# Designing a minibinder for a strand edge of LptC

An exposed β-strand offers backbone hydrogen bonds that water already satisfies. A binder must replace that water with a matching strand while fitting the mixed aromatic, aliphatic and charged side chains on either face. Here the strand belongs to LptC, a periplasmic protein of the lipopolysaccharide export ABC transporter, from Bacteroidota. All structures and binding effects are computed, and none has been tested experimentally.

Target: MTNVLLYKRLLKAVLLTGCFFVCACENDMHQVEALSKRTTAVEEALNVESYLSQGAVVKAKLIAPLMLRIQSDTPAYEFPKTLHVDFYNDSTQVESQLFARYGRYMQNQNKVLLQDSVIVFNIKGDTLRTNELWWDQNKGNFYTDKPVSIHKGHSDIINAIGMTATQDLEDINLFKIQPSTYLHVADSTLPE

Starting binder, 64 residues: MTLEELRELLKELLEELKDSNENFFVVYSESSGIVEFIFTDKDGKTTVYYYDDGEKYLLEDEEE

Co-folded model of the target and the binder:
Amino acid sequence: MTNVLLYKRLLKAVLLTGCFFVCACENDMHQVEALSKRTTAVEEALNVESYLSQGAVVKAKLIAPLMLRIQSDTPAYEFPKTLHVDFYNDSTQVESQLFARYGRYMQNQNKVLLQDSVIVFNIKGDTLRTNELWWDQNKGNFYTDKPVSIHKGHSDIINAIGMTATQDLEDINLFKIQPSTYLHVADSTLPE
Amino acid sequence: MTLEELRELLKELLEELKDSNENFFVVYSESSGIVEFIFTDKDGKTTVYYYDDGEKYLLEDEEE
Repeated sequence: MTNVLLYKRLLKAVLLTGCFFVCACENDMHQVEALSKRTTAVEEALNVESYLSQGAVVKAKLIAPLMLRIQSDTPAYEFPKTLHVDFYNDSTQVESQLFARYGRYMQNQNKVLLQDSVIVFNIKGDTLRTNELWWDQNKGNFYTDKPVSIHKGHSDIINAIGMTATQDLEDINLFKIQPSTYLHVADSTLPE
Repeated sequence: MTLEELRELLKELLEELKDSNENFFVVYSESSGIVEFIFTDKDGKTTVYYYDDGEKYLLEDEEE
């Protein structure tokens, strides 16, 4: 309890005591400049486990073999060698999972860009495939303006251009459903 | 720090942060054992902390 309360007070004290920068900056002006130079550098981290929240609720767990930290005016985290994401419901149970070959988290925008062989599936086995997908951390939804393929149930295949969806894939809004959607369902029994 | 220590720290932080409106992003790297905490408010402003020892407090630098 005391350590946790102290930690909260230190978080707020750090904000209140910009003077830590002042006290440290008088000897640490060199460190502040080094940190500023790091904002243009790329740093590597291996075998990363990350957690993303909406407020105090953990909504996602991200695992990747490589993360690049981009220190710039628009800071970002890249995952260029695949990533796996578990998405949680409000009860901290996994409601969907995602794989992609590339991810980019722009934390100041609360958005994750996912690219290259993106696959999302929920606990029902509904599957979404696309080459580019955005995840909005604040809304807990996916969206794209690119082609998507959605497999629902055993035989439903929906191809569309553009989509929004809840991260559990229970509410999917498709923009331009493609006419060839049902042509891939079953050749032997195509009811058309 | 270890992954188990991170998970224990995260449990404590979640209890502490129950009333917070800020989003967080926590990164653990096995290669360094360093934990980074990034808090983002409703306006998109971020605050970054580094934690490289379970007994030490990390200094927040404004990297907004």

The binder's first strand pairs with the target between N47 and S53. Its first helix covers target Y51 and V58, and its sheet meets target Y77 and Y105. Each mutant is compared with the baseline, the best design so far. Replacements are always in the binder and carry forward only where stated.

## The paired strand and neighboring sheet

The first mutant combines L14→M, L17→I, F25→I and Y57→S. Strand residue F25 rests against target S50, L52, Y77 and Y105. On the helix, L14 meets target V58 and L17 grazes target A56; Y57 has no steady partner. The set is likely a setback. No reliable pose emerges, so lost aromatic packing is only a possible cause.

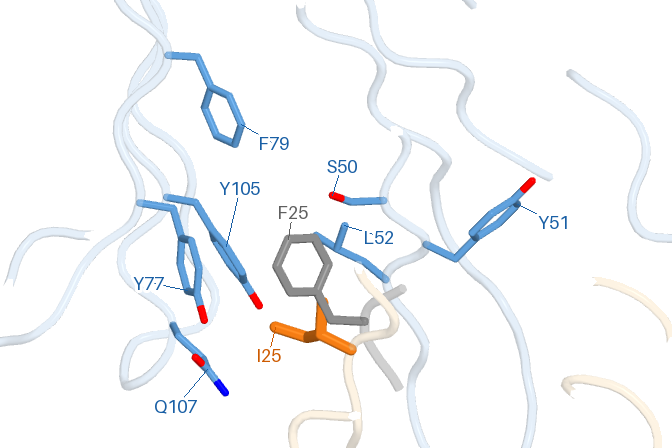
F25→I near target L52, Y77 and Y105, with the old side chain gray, the new one orange and target residues blue. Only one of the repeated predictions is pictured each time, with dashes for its possible hydrogen bonds; the discussion ignores those that don't recur across predictions.

Next come L10→S, F24→G, S29→A and E36→P. L10 covers target Y51, F24 pairs with target S53, S29 skims target A45 to N47, and E36 forms a salt bridge with target R69. With these replacements, binding is predicted to weaken greatly. The pose is uncertain, but glycine and proline plausibly disrupt the binder's strands.

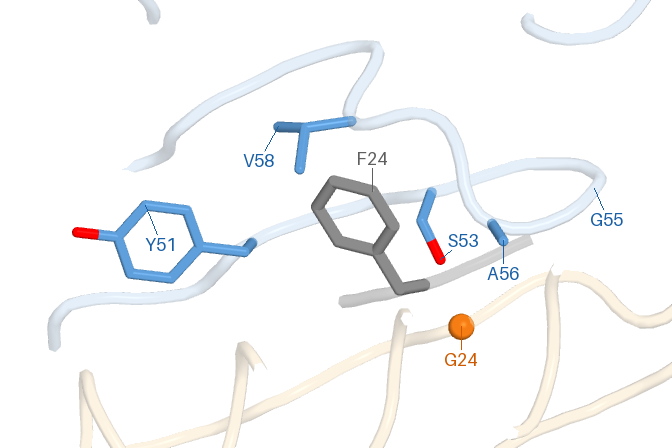
F24→G near target Y51, S53 and V58.

I38→V shortens a second-strand residue lying against target Y77 and Q107. Affinity is estimated to be higher than the baseline's, and V38 carries forward. Valine hardly reaches either residue, while the binder shifts and V27 meets target V48. The smaller side chain may let the sheet settle better.

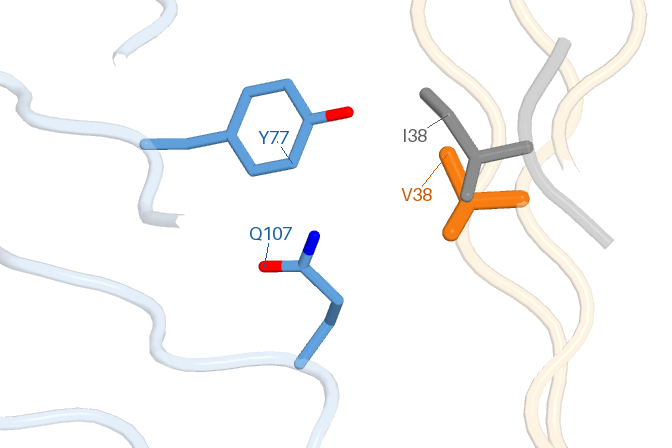
I38→V beside target Y77 and Q107.

F25→E, T40→W and Y50→W span three strands. F25 sits against target Y77 and Y105, T40 brushes target Q107, and Y50 hydrogen-bonds to target R69. The predicted consequence is weakened binding. E25 hydrogen-bonds to target Y105 and Q107, W40 reaches target L52, and W50 lacks a steady partner. The polar bonds apparently cannot repay the lost contacts.

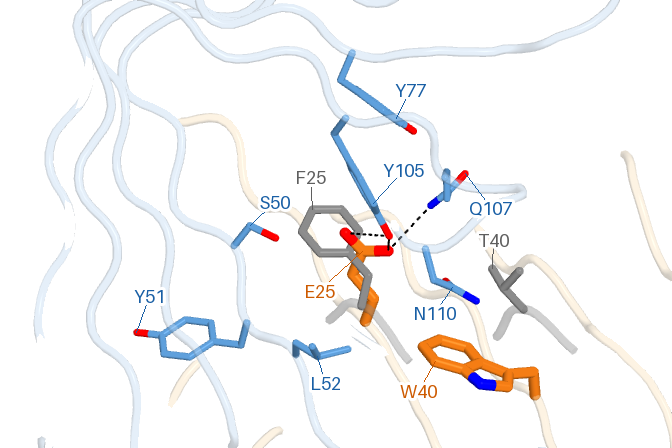
F25→E and T40→W near target L52, Y77, Y105 and Q107.

In L10→Y, E16→K and E30→I, the leucine covers target Y51, E16 pairs with target R9, and loop residue E30 hydrogen-bonds to target L46 and N47. When these are applied, binding is expected to weaken. Y10 adds contacts with target S53 and V58, but K16 loses the salt bridge and I30 retains only its backbone bond and packing with target N47. Those polar losses may dominate.

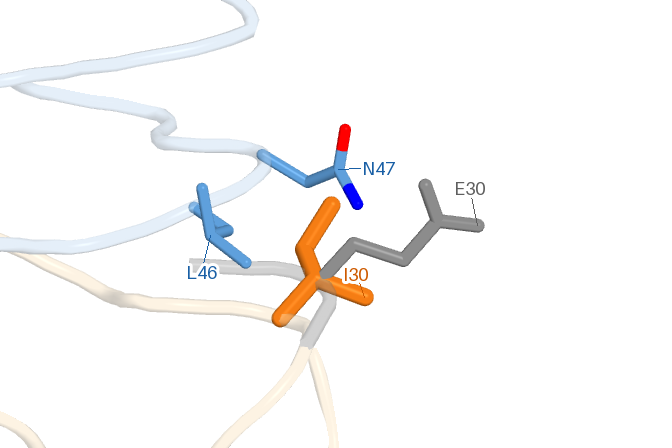
E30→I beside target L46 and N47.

L3→K, F25→L and E30→K alter residues touching target E49, the Y77/Y105 patch and N47, respectively. In silico, affinity declines relative to the baseline. K3 takes over binder R7's salt bridge to target E49, L25 no longer reaches target S50, and K30 loses the bond to target L46. Either loss could be responsible.

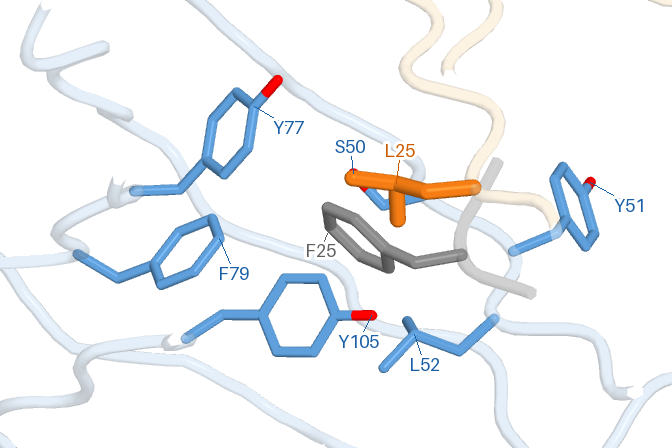
F25→L near target S50, L52, Y77 and Y105.

## The strand ends and loops

F24→L, S32→N and E36→L come together. F24 lies against target S53 and V58, S32 has no steady partner, and E36 engages target R69 and Y77. This is likely an improvement, and all three enter the baseline. L24 keeps the strand pairing, N32 hydrogen-bonds to the target backbone at A41, E44 and L46, and L36 meets target V42 and Y77. Anchoring the loop may help, though no replacement is isolated.

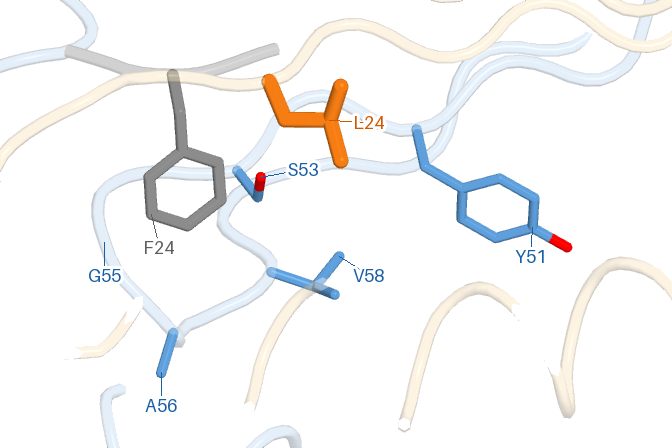
F24→L near target S53 and V58.

Among L9→A, S29→E and E63→D, only S29 starts with a steady contact, a hydrogen bond to the backbone of target L46. If these are introduced, binding is predicted to stay about the same, so the baseline stands. E29 keeps that bond and adds packing, perhaps offset by contacts lost at binder S31 and N32.

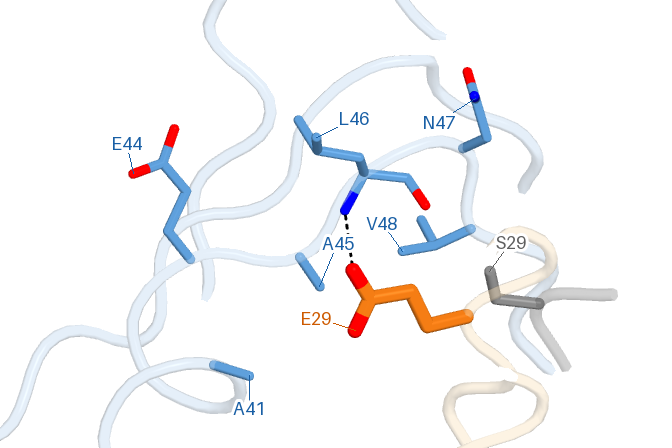
S29→E near target A45, L46 and N47.

E55→D shortens a loop residue that only grazes target C19 and R38. Estimated affinity is close to that of the baseline, which is retained. D55 makes no steady contact, consistent with a peripheral position.

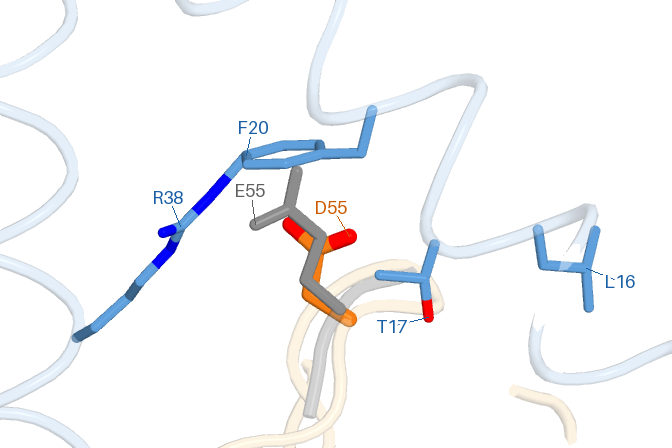
E55→D near target F20 and R38, with the old binder laid onto the new pose.

E12→G changes a helix residue with no lasting contact, while F25→A removes the ring from target S50, L52, Y77 and Y105. The computed consequence is weaker binding. A25 reaches only target Y105. An underfilled patch is the likely reason, although glycine may also destabilize the helix.

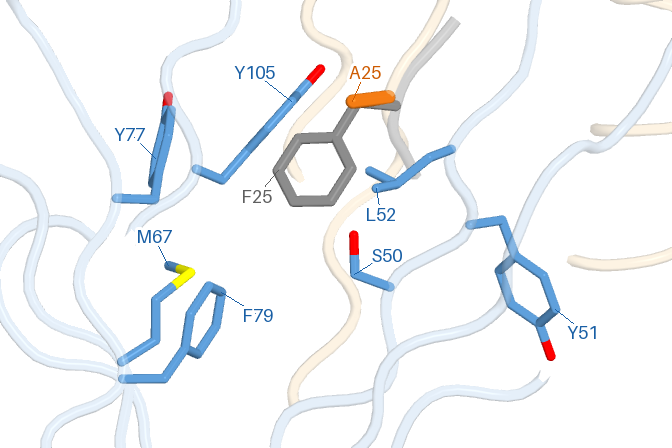
F25→A near target S50, L52, Y77 and Y105.

F25→E returns with L9→I, Y49→I and E63→Y. Only F25, on that same patch, has steady target contacts beforehand. With these applied, binding is expected to weaken sharply. There is no dependable pose to inspect, but a charge against this largely nonpolar surface is probably costly.

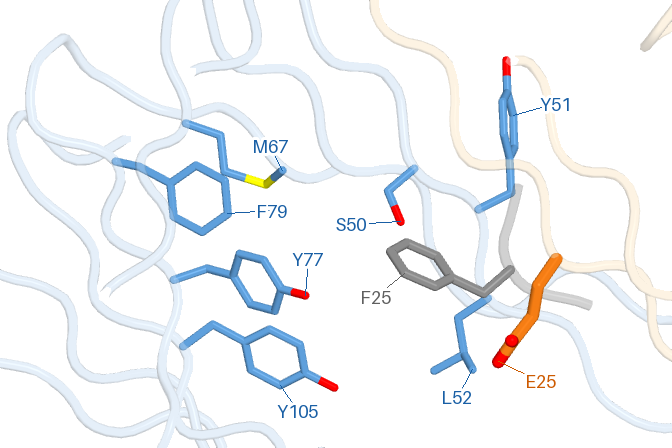
F25→E near target L52, M67, Y77 and Y105.

I34→W enlarges a second-strand residue resting on target A41 and V42. Modeled affinity falls below the baseline's. W34 meets target V42 and A45, while binder N32 loses its bonds to target E44 and L46. The indole may crowd the loop out of position.

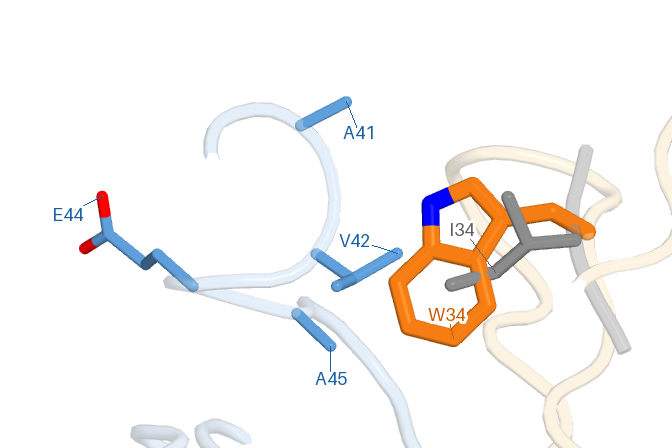
I34→W near target A41, V42 and A45.

Of the residues changed by E16→M, L24→Y and D61→E, only L24 holds the target, through backbone hydrogen bonds to S53. The combination is likely a large setback. Y24 still pairs with target S53 but loses the additional bond there, and binder N32 releases target E44 and A45. These modest changes do not explain the size of the drop.

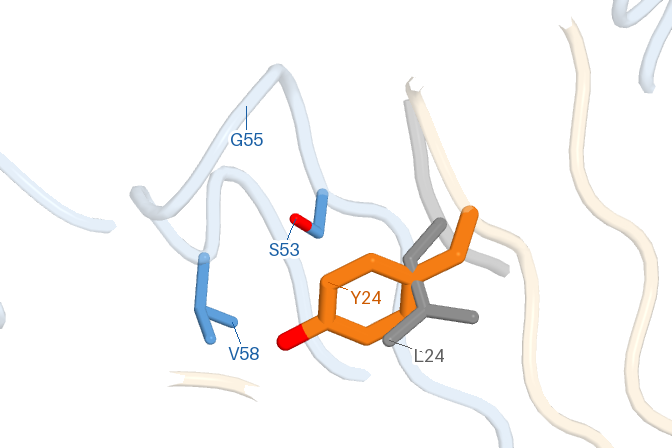
L24→Y near target S53, G55 and V58.

## The helix face and interface rim

L14→T puts a polar, β-branched residue where the helix meets target A56. If it is introduced, binding is predicted to weaken. T14 still touches target A56, but the pose shifts and binder L24 loses a hydrogen bond to target S53. Leucine's reach and preference for helices may seat this region better.

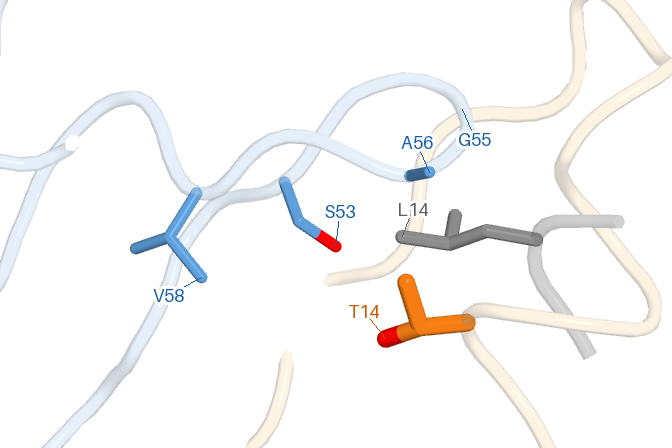
L14→T near target S53, A56 and V58.

L3→K and L10→H replace helix leucines lying on target E49 and Y51, respectively. Affinity is estimated to exceed the baseline's, and both are kept. K3 forms the salt bridge to target E49 in place of binder R7, H10 stays against target Y51, and binder F25 gains target M67. Lysine plausibly suits the acid, but it also appears in an earlier rejected mutant, so it guarantees no gain.

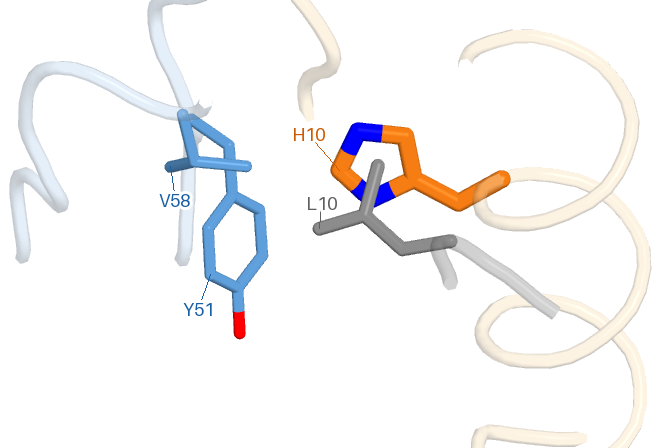
L10→H beside target Y51 and V58.

S20→E changes a loop residue skimming target G55, and V26→I enlarges one that pairs with and leans on target Y51. The predicted result is weakened binding. I26 keeps those contacts and the E20 backbone bonds to target Q54, but packing on target S50 and Q107 is reduced elsewhere. Extra bulk at position 26 may disturb the sheet's fit.

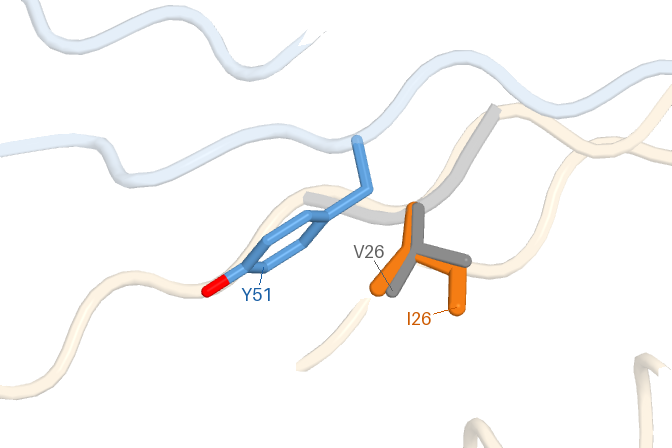
V26→I beside target Y51.

N32→L replaces an amide that bonds to the backbone of target L46 and touches target A41 and A45; E62→Y changes an unengaged loop residue. When both are applied, binding is expected to weaken. L32 keeps only target A45, and Y62 scarcely reaches the target. Leucine's inability to form a side-chain hydrogen bond is a plausible cause.

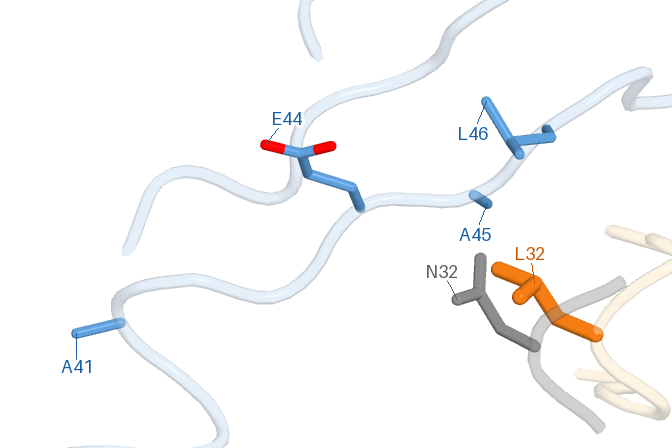
N32→L near target A41, A45 and L46.

L6→F, R7→H, V26→A and Y50→R span helix and sheet. L6 and R7 now lack steady partners, V26 lies on target Y51, and Y50 meets target R38 and V42. In silico, affinity improves over the baseline, and all four are kept. F6 and H7 close around target Y51, H7 hydrogen-bonds to target E49, and A26 preserves the backbone pairing. R50 forms a salt bridge with target E43, despite lying near target R69. Alanine may make room for the rings, but the contributions cannot be separated.

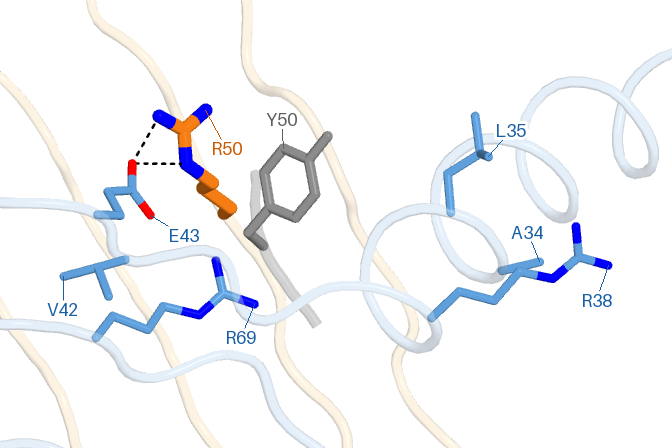
Y50→R near target R38, V42, E43 and R69.

## The whole interface

This last mutant is the best design overall, predicted to bind far better than the start through a confidently modeled interface. It carries L3→K, L6→F, R7→H, L10→H, F24→L, V26→A, S32→N, E36→L, I38→V and Y50→R.

Final binder: MTKEEFHELHKELLEELKDSNENLFAVYSESNGIVLFVFTDKDGKTTVYRYDDGEKYLLEDEEE

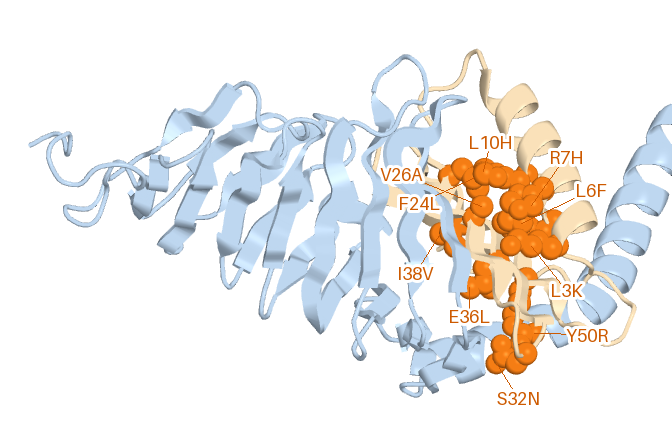
The final complex, with the target pale blue, the binder pale orange and side chains that differ from the start as orange spheres.

The predictions favor a binder strand whose positions 24, 26 and 28 pair with target S53, Y51 and E49, with phenylalanine at 25 covering target L52, M67, Y77 and Y105. They favor a polar loop, including N32, that bonds to the target backbone around L46. On the helix, the preferred arrangement has rings at 6, 7 and 10 around target Y51 and leucine at 14. Positive residues at 3 and 50 complement target E49 and E43.

Single replacements support valine over isoleucine at 38 and argue against tryptophan at 34 and threonine at 14. The remaining advice rests on combined replacements and is less certain: the predictions favor leucine at 24 and a small residue at 26, and disfavor replacing F25, E30 or N32, or putting glycine or proline into the contacting strands.